Mutations in a Nanobody Directed at a Streptomyces Phosphopantetheine-Binding Protein

The target was a phosphopantetheine-binding protein, or possibly one domain of it, from an unclassified Streptomyces.

Target sequence: MVSSGNTVGGPTTEEMLRIIWQDVLEVPRVEYSDNFFDLGGHSVLLHTVREEMRTRMGADVPLTDLFTYPTIDAVAAHLRDQRGVSDGPVR

Starting nanobody, numbered sequentially along the chain: QVQLQESGGGLVEAGGSLRLSCLGSGLTSIFFLVGWFRQAPGKEREFVASIRLRSGSTNYADSVKGRFTISRDNAKNTVYLQMSSLKPEDTAVYYCAGTSRRSPAVWGQGTQVTVSS

Folding the sequences together gives this model.
Amino acid sequence: MVSSGNTVGGPTTEEMLRIIWQDVLEVPRVEYSDNFFDLGGHSVLLHTVREEMRTRMGADVPLTDLFTYPTIDAVAAHLRDQRGVSDGPVR
Amino acid sequence: QVQLQESGGGLVEAGGSLRLSCLGSGLTSIFFLVGWFRQAPGKEREFVASIRLRSGSTNYADSVKGRFTISRDNAKNTVYLQMSSLKPEDTAVYYCAGTSRRSPAVWGQGTQVTVSS
Repeated sequence: MVSSGNTVGGPTTEEMLRIIWQDVLEVPRVEYSDNFFDLGGHSVLLHTVREEMRTRMGADVPLTDLFTYPTIDAVAAHLRDQRGVSDGPVR
Repeated sequence: QVQLQESGGGLVEAGGSLRLSCLGSGLTSIFFLVGWFRQAPGKEREFVASIRLRSGSTNYADSVKGRFTISRDNAKNTVYLQMSSLKPEDTAVYYCAGTSRRSPAVWGQGTQVTVSS
């Protein structure tokens, strides 16, 4: 078992996304591999998720990315890929 | 990878109707949710409507409620978007997309809808 996220630095990308999804979906626990739409999410709620990501994480992603990548793991990997790739224009 | 193909777009007068189709081989066995999105020139792609393929449960953007109806025919691996009371602001390329539990969503290539005044 790994330690909780309150030891060193701020929360990870995945931890922040979990907080946001739990708040938006009003569920007590989201696992990183859970599909947003399986948890009762619908596409209109993705607008709220996007705004929360902008305000709480400084991350600005198109709504279509959130539809395309419907798990926390997939969104987090996508965000890291955008940061690590510098070979084209910003999406 | 499954490919999705939209059809049914075209030129229509304001107040008119069109029905869009989203077809994919194995669509109903691969996806549990199919959505329609649209993108007007110079704008971000936006959500229009979605349907859960097993239950038939639907969700709509506020801008299209009461005018658009999403439906499915599981035997034909097809999802439809019936558009009525069309307005010039509905002019866009319309895309369908399907999501499954394990993969990124699959997007179609789009069909143009143009609503003239």

However plausible, the structures and binding effects described here were computed, not measured.

Step 1. The complex bearing p.Ser100Phe was predicted to be about as tight as that of the starting design, the initial template. This CDR3 residue hydrogen-bonded to target Asn35 through its backbone, which phenylalanine did equally well. Binder Arg101 added a backbone bond to Asn35, but the new ring found no partner, and the mutation was not kept.

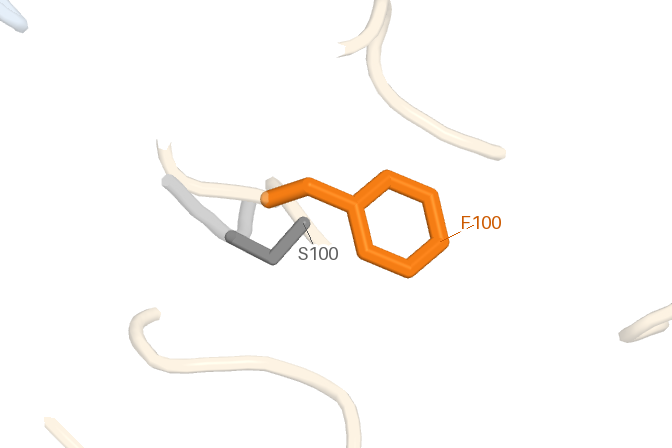
The p.Ser100Phe site, with the old side chain in gray and the new in orange; target residues, blue in the close-ups, are too distant to appear here. Each close-up shows one of several predicted models, with close polar atoms joined by dashes; the text counts only contacts that most of the models share.

Step 2. Given p.Leu33Val+p.Ala105Leu, the binder was expected to bind far worse. In the template, CDR1 Leu33 lay against target Phe37 and Phe67, while CDR3 Ala105 met target Phe67 and Thr68 and shared a backbone hydrogen bond with the latter. The variant could not be placed reliably. Shortening one side chain or crowding the other could each have been responsible.

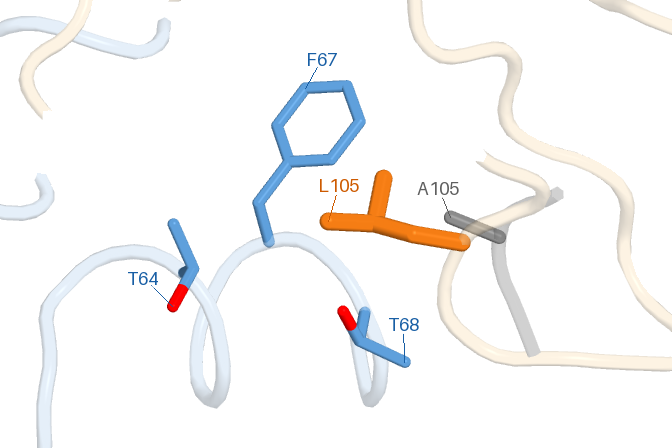
The p.Ala105Leu mutation, overlaid on the template's pose, beside target Thr64, Phe67 and Thr68.

Step 3. With p.Leu33Thr, the modelled binder bound less readily, and its position on the target was uncertain. Threonine is shorter and more polar than leucine, and was probably a poorer cover for the rings of target Phe37 and Phe67.

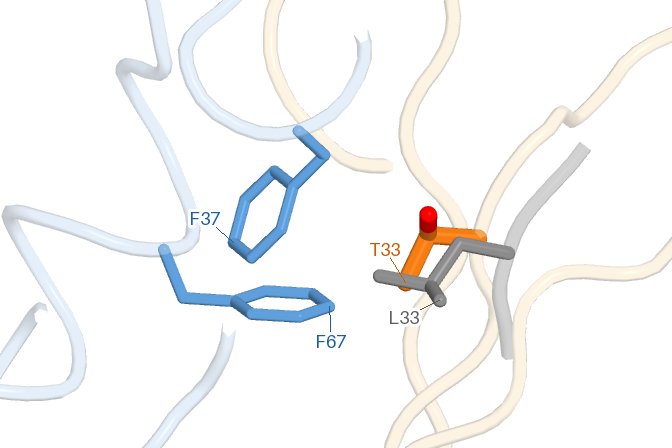
The p.Leu33Thr mutation with target Phe37 and Phe67.

Step 4. The predicted outcome for p.Arg52His, relative to the template, was essentially neutral. Arg52 in CDR2 had hydrogen-bonded to the backbone of target Phe37 and Gly41, which the shorter histidine only grazed. Those bonds apparently contributed little on balance, although arginine was retained.

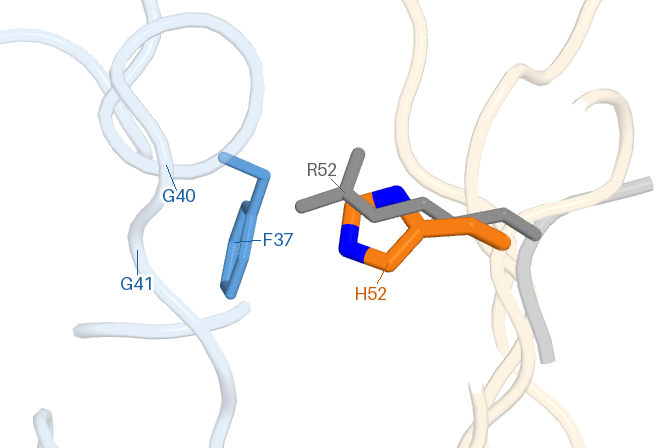
The p.Arg52His mutation with target Phe37, Gly40 and Gly41.

Step 5. In the model, p.Leu33Asn+p.Pro104Ala left the binder far worse at binding. No dependable arrangement of the complex emerged. A polar amide had replaced the leucine facing target Phe37 and Phe67, and CDR3 had lost the rigid proline that rested on target Tyr69. The two effects could not be separated.

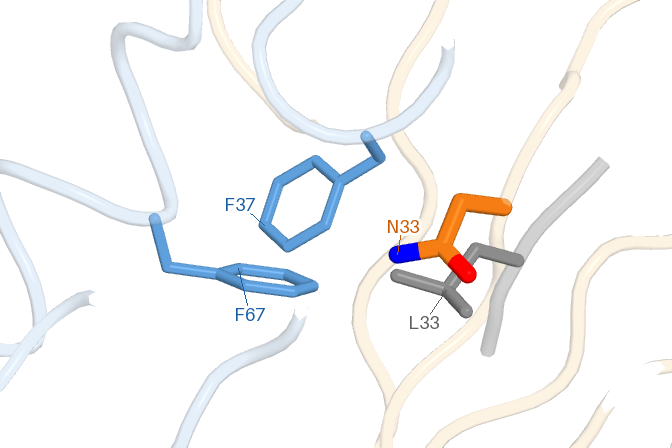
The p.Leu33Asn mutation with target Phe37 and Phe67.

Step 6. When p.Leu33Lys was made, predicted binding fell sharply. The pose was again unresolved. Lysine has ample length, but it would bring a charge to the nonpolar surface of target Phe37 and Phe67, where shedding its water would probably be costly.

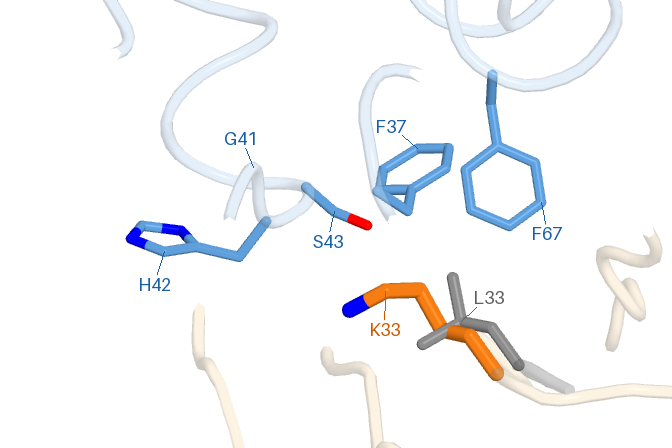
The p.Leu33Lys mutation with target Phe37, Gly41, His42, Ser43 and Phe67.

Step 7. The complex bearing p.Asn59Val was predicted to be tighter than that of the template. Asn59 in CDR2 had touched only target His42, whereas valine contacted both His42 and Val44. Pairing two nonpolar side chains plausibly extended the buried surface. This variant became the template.

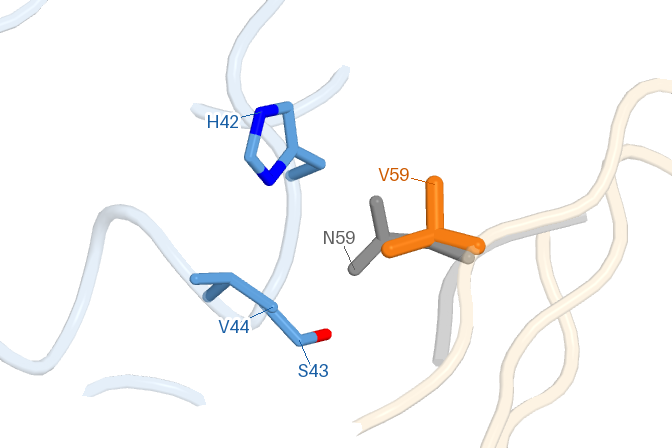
The p.Asn59Val mutation with target His42, Ser43 and Val44.

Step 8. Given p.Thr99Ile, the binder was expected to bind much as before. Thr99 in CDR3 had only skimmed target Asn35, Phe37 and Pro70, while isoleucine settled against Phe37 and Phe67. The binder's framework Phe37 also gained contact with target Thr64, but binder Ser100 lost its backbone bond to Asn35. These changes may have cancelled, and the template stood.

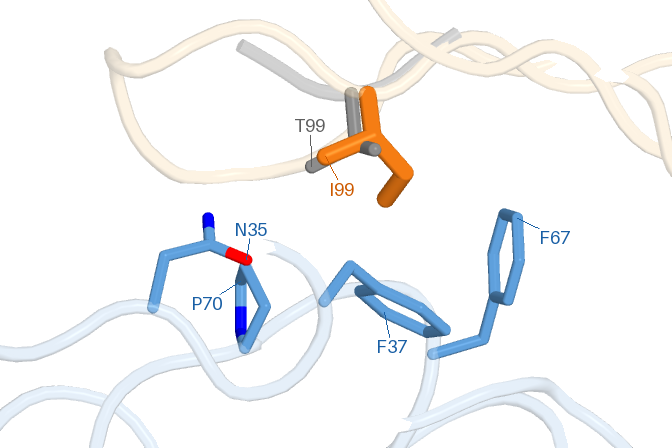
The p.Thr99Ile mutation with target Asn35, Phe37, Phe67 and Pro70.

Step 9. With p.Phe32Leu+p.Ala105Val, the modelled binder bound far less readily. It had no well-defined position on the target. The pair removed the CDR1 ring that had lain against target Asn35 and Phe37 and put a branched side chain where alanine had met target Phe67 and Thr68. Both enlargements of Ala105 had thus accompanied large losses, but neither had been tested alone.

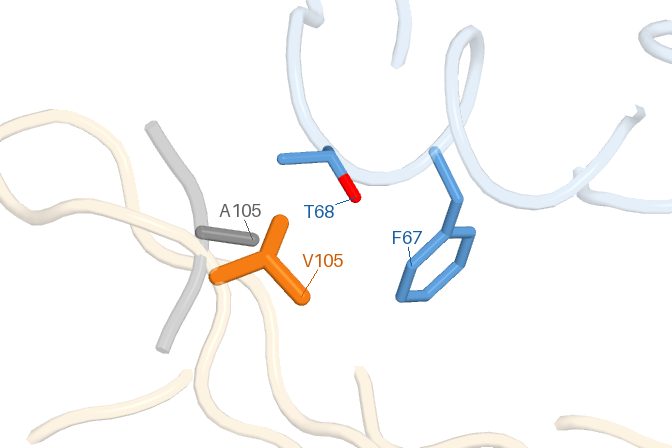
The p.Ala105Val mutation with target Phe67 and Thr68.

Step 10. The predicted outcome for p.Arg101Asn was little change from the template. Arg101 in CDR3 had formed a salt bridge with target Asp38, which asparagine scarcely reached, while binder Thr99 moved against target Phe37. The salt bridge seemed dispensable, as ion pairs competing with water often are. The mutation was not adopted at this step.

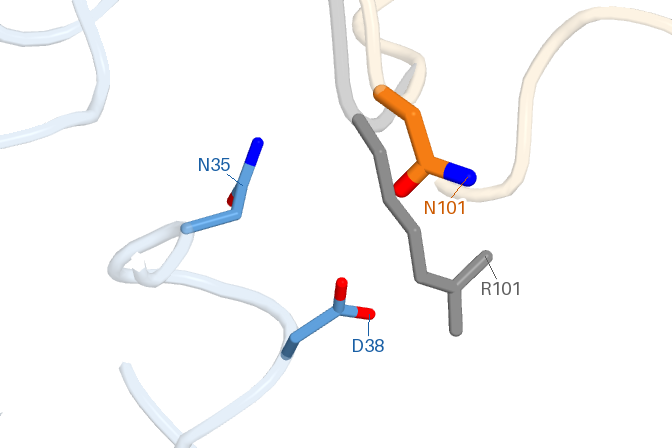
The p.Arg101Asn mutation with target Asn35 and Asp38.

Step 11. In the model, p.Leu33Tyr+p.Arg101Asn left the binder better at binding. Tyrosine kept leucine's contacts with target Phe37 and Phe67, reached His42, and hydrogen-bonded to both the backbone and side chain of Ser43. Asn101 again gave up the salt bridge to target Asp38. Elsewhere, binder Phe37 met target Thr64 and binder Thr99 met target Phe37, while binder Trp107 left target Phe67. Since p.Arg101Asn alone had been neutral, the gain probably came from tyrosine, which offered a ring to the aromatic patch and a hydroxyl to its polar edge. Both mutations entered the template.

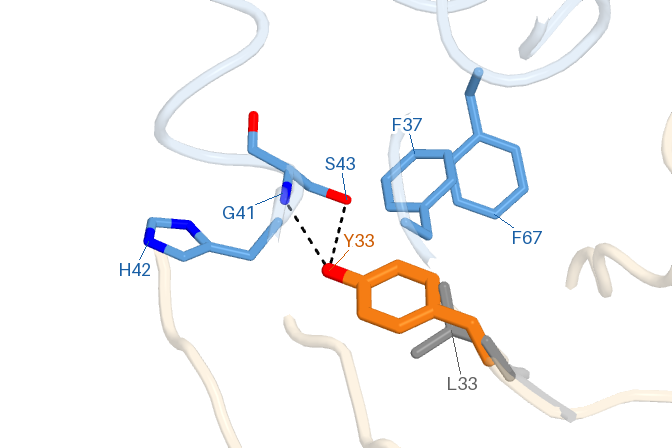
The p.Leu33Tyr mutation with target Phe37, Gly41, His42, Ser43 and Phe67.

Step 12. When p.Phe32Asp was made, the binder was predicted to bind far worse. Phe32 had by then been resting on target Asn35, Phe37 and Asp38, and without it no credible pose was found. Aspartate presumably both removed that broad contact and brought a like charge near Asp38.

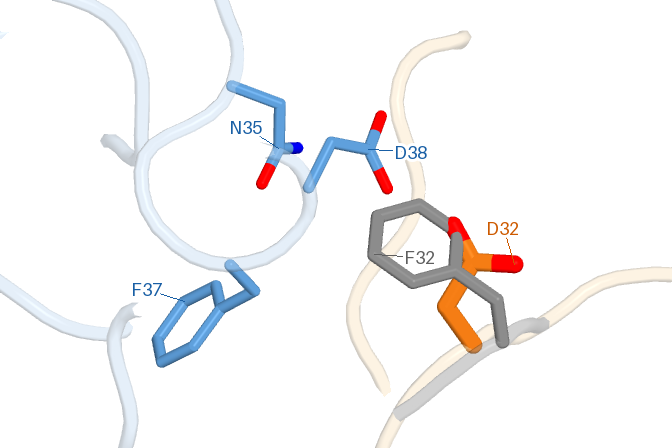
The p.Phe32Asp mutation with target Asn35, Phe37 and Asp38.

Step 13. The complex bearing p.Thr99Glu was predicted to be far looser than that of the template. Its geometry could not be established. Threonine had contacted target Phe37, and a carboxylate was probably ill suited to the nonpolar surface formed by that residue, Phe67 and Pro70.

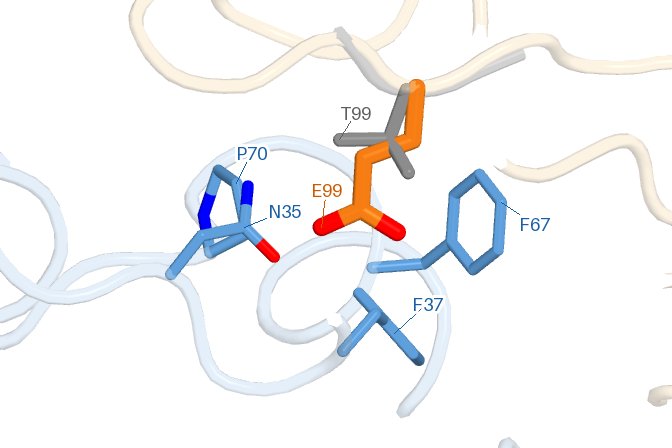
The p.Thr99Glu mutation, overlaid on the template's pose, beside target Asn35, Phe37, Phe67 and Pro70.

Step 14. Given p.Phe32Asp+p.Thr99Val, the binder was expected to bind far worse. Asp32 made no lasting contact, and Val99 lay against target Phe67 and Pro70 instead of Phe37. Binder Arg52 gained a salt bridge to target Asp38 but lost its bond to the Gly41 backbone. Binder Tyr33 also left target His42, and binder Ser100 lost its bond to target Asn35. Because p.Phe32Asp alone had caused a large loss, the result showed only that valine did not rescue it.

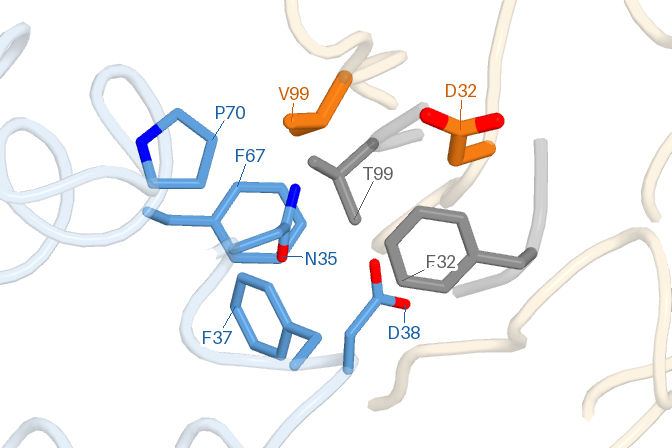
The p.Phe32Asp+p.Thr99Val mutations with target Asn35, Phe37, Asp38, Phe67 and Pro70.

Step 15. With p.Thr99Ile, now alongside Tyr33 and Asn101, the modelled binder bound more readily. Where threonine had met only target Phe37, isoleucine spanned Phe37, Phe67 and Pro70, and binder Ser50 gained a hydrogen bond to target Ser43. Unlike in step 8, isoleucine reached Pro70 and no contact was lost, suggesting that the value of this hydrophobic side chain depended on its neighbors. The variant became the template.

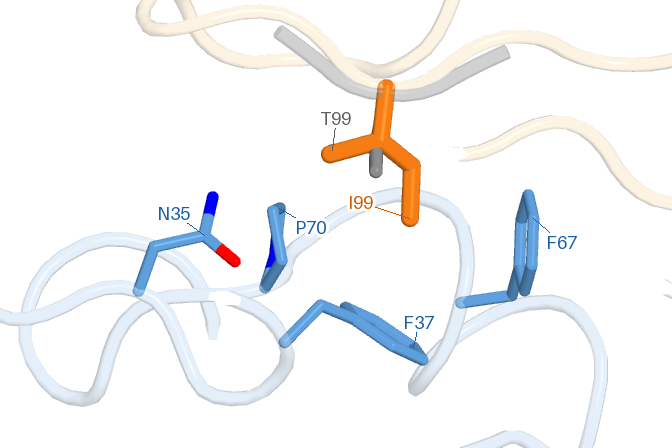
The p.Thr99Ile mutation with target Asn35, Phe37, Phe67 and Pro70.

Step 16. The predicted outcome for p.Ile30Ser was neither a clear gain nor a clear loss. Neither side chain at this CDR1 position engaged the target consistently, which probably explained the tolerance. Isoleucine was kept.

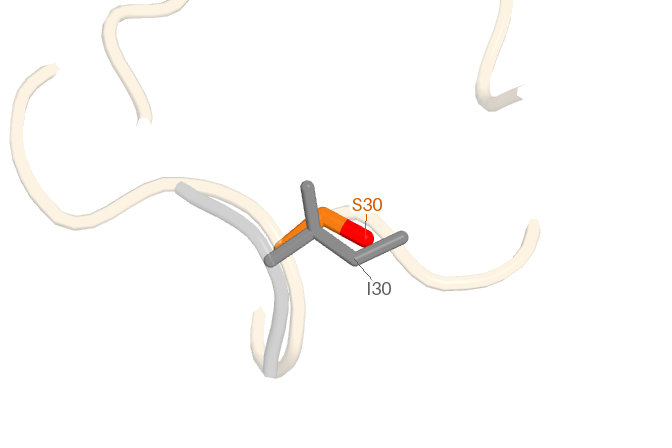
The p.Ile30Ser site, with no target residue near enough to be drawn.

Step 17. In the model, p.Phe32Ser left the binder far worse at binding. Of the ring's partners, target Asn35, Phe37 and Asp38, serine only brushed the last. Binder Ser50 also lost its bond to target Ser43, and binder Pro104 its contact with target Thr68. Since serine is uncharged, losing the ring appeared damaging even without electrostatic repulsion.

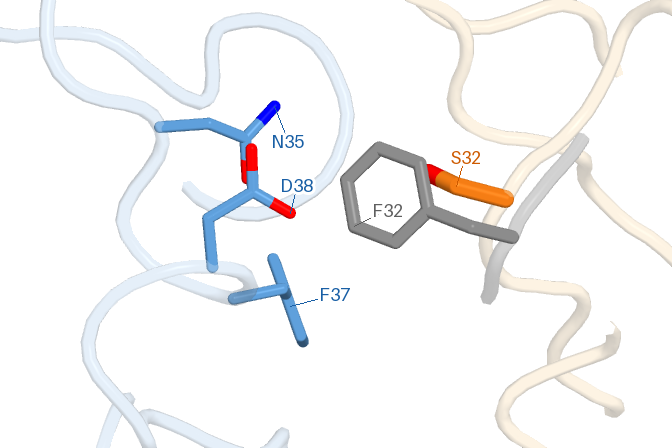
The p.Phe32Ser mutation with target Asn35, Phe37 and Asp38.

Step 18. When p.Phe32Tyr was made, the binder was predicted to bind worse. Tyrosine stayed against target Phe37 and Asp38 and formed hydrogen bonds to Asn35 and Asp38. Binder Phe47 gained contact with target Val44, while the bond from binder Ser50 to target Ser43 disappeared. The contacts did not readily explain the loss, though the new bonds may not have repaid the cost of desolvating the hydroxyl.

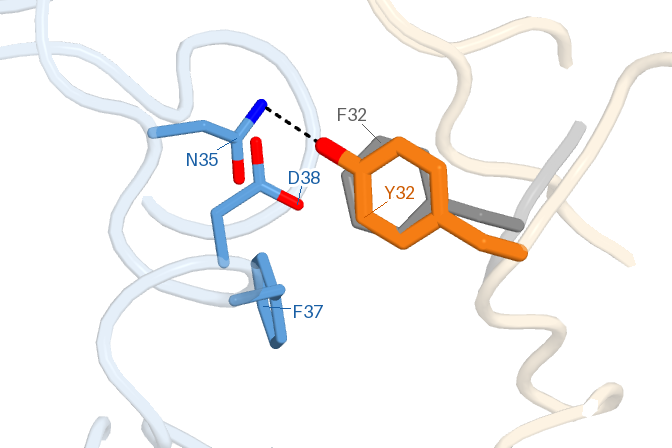
The p.Phe32Tyr mutation with target Asn35, Phe37 and Asp38.

Step 19. The complex bearing p.Ser103Asn was predicted to be about as tight as that of the template. Ser103 in CDR3 had lightly touched target Thr68, Tyr69, Pro70 and Ala74, whereas asparagine hydrogen-bonded to Thr71. Such a peripheral bond may merely have replaced one to water, and serine was retained.

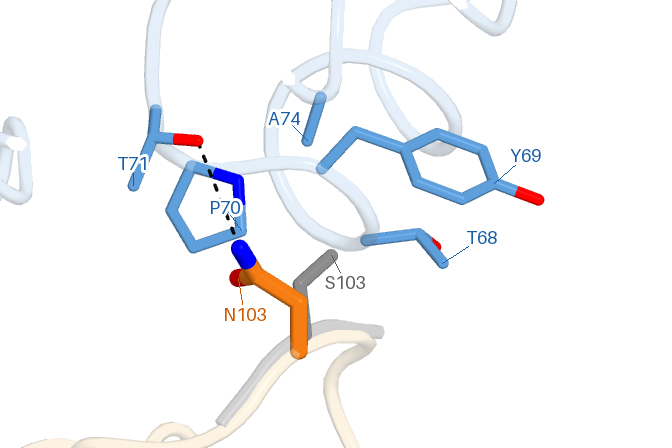
The p.Ser103Asn mutation with target Thr68, Tyr69, Pro70, Thr71 and Ala74.

The best design overall was that of step 15, carrying p.Leu33Tyr+p.Asn59Val+p.Thr99Ile+p.Arg101Asn. It was predicted to bind far better than the starting nanobody, with a confidently modelled interface.

Final sequence: QVQLQESGGGLVEAGGSLRLSCLGSGLTSIFFYVGWFRQAPGKEREFVASIRLRSGSTVYADSVKGRFTISRDNAKNTVYLQMSSLKPEDTAVYYCAGISNRSPAVWGQGTQVTVSS

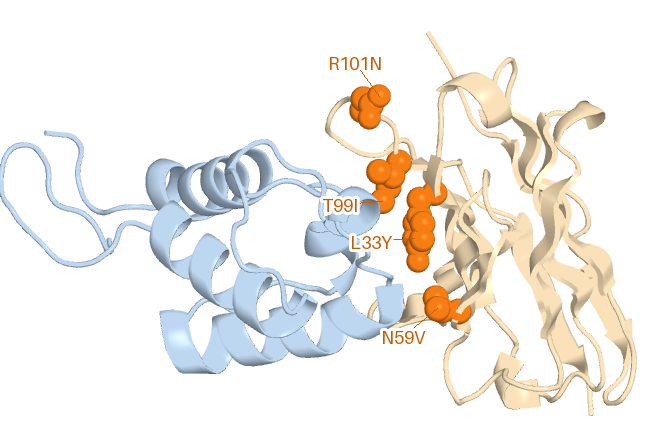
The final complex, with the target in pale blue, the binder in pale orange and the side chains that differ from the start as orange spheres.

The predictions favored, above all, a binder that covered target Phe37 and Phe67 with large, uncharged side chains. This meant phenylalanine at binder position 32, tyrosine at 33 to reach target His42 and Ser43 as well, and, in that setting, isoleucine at 99 extending to target Pro70. Valine at binder position 59 suited the adjoining patch of target His42 and Val44. Around this core, binder Pro104, Ala105, Trp107 and framework Phe37 lay along the target surface from Thr64 to Tyr69, although none was varied alone.

The predictions disfavored small polar residues at binder positions 32 and 33, even an added hydroxyl on Phe32, and charge at 32, 33 or 99. Enlarging Ala105 remained suspect but unproven. The substitutions tried at binder positions 30, 52, 100, 101 and 103 mattered little, so computed binding appeared to depend more on a close fit to the aromatic patch than on the polar contacts around it.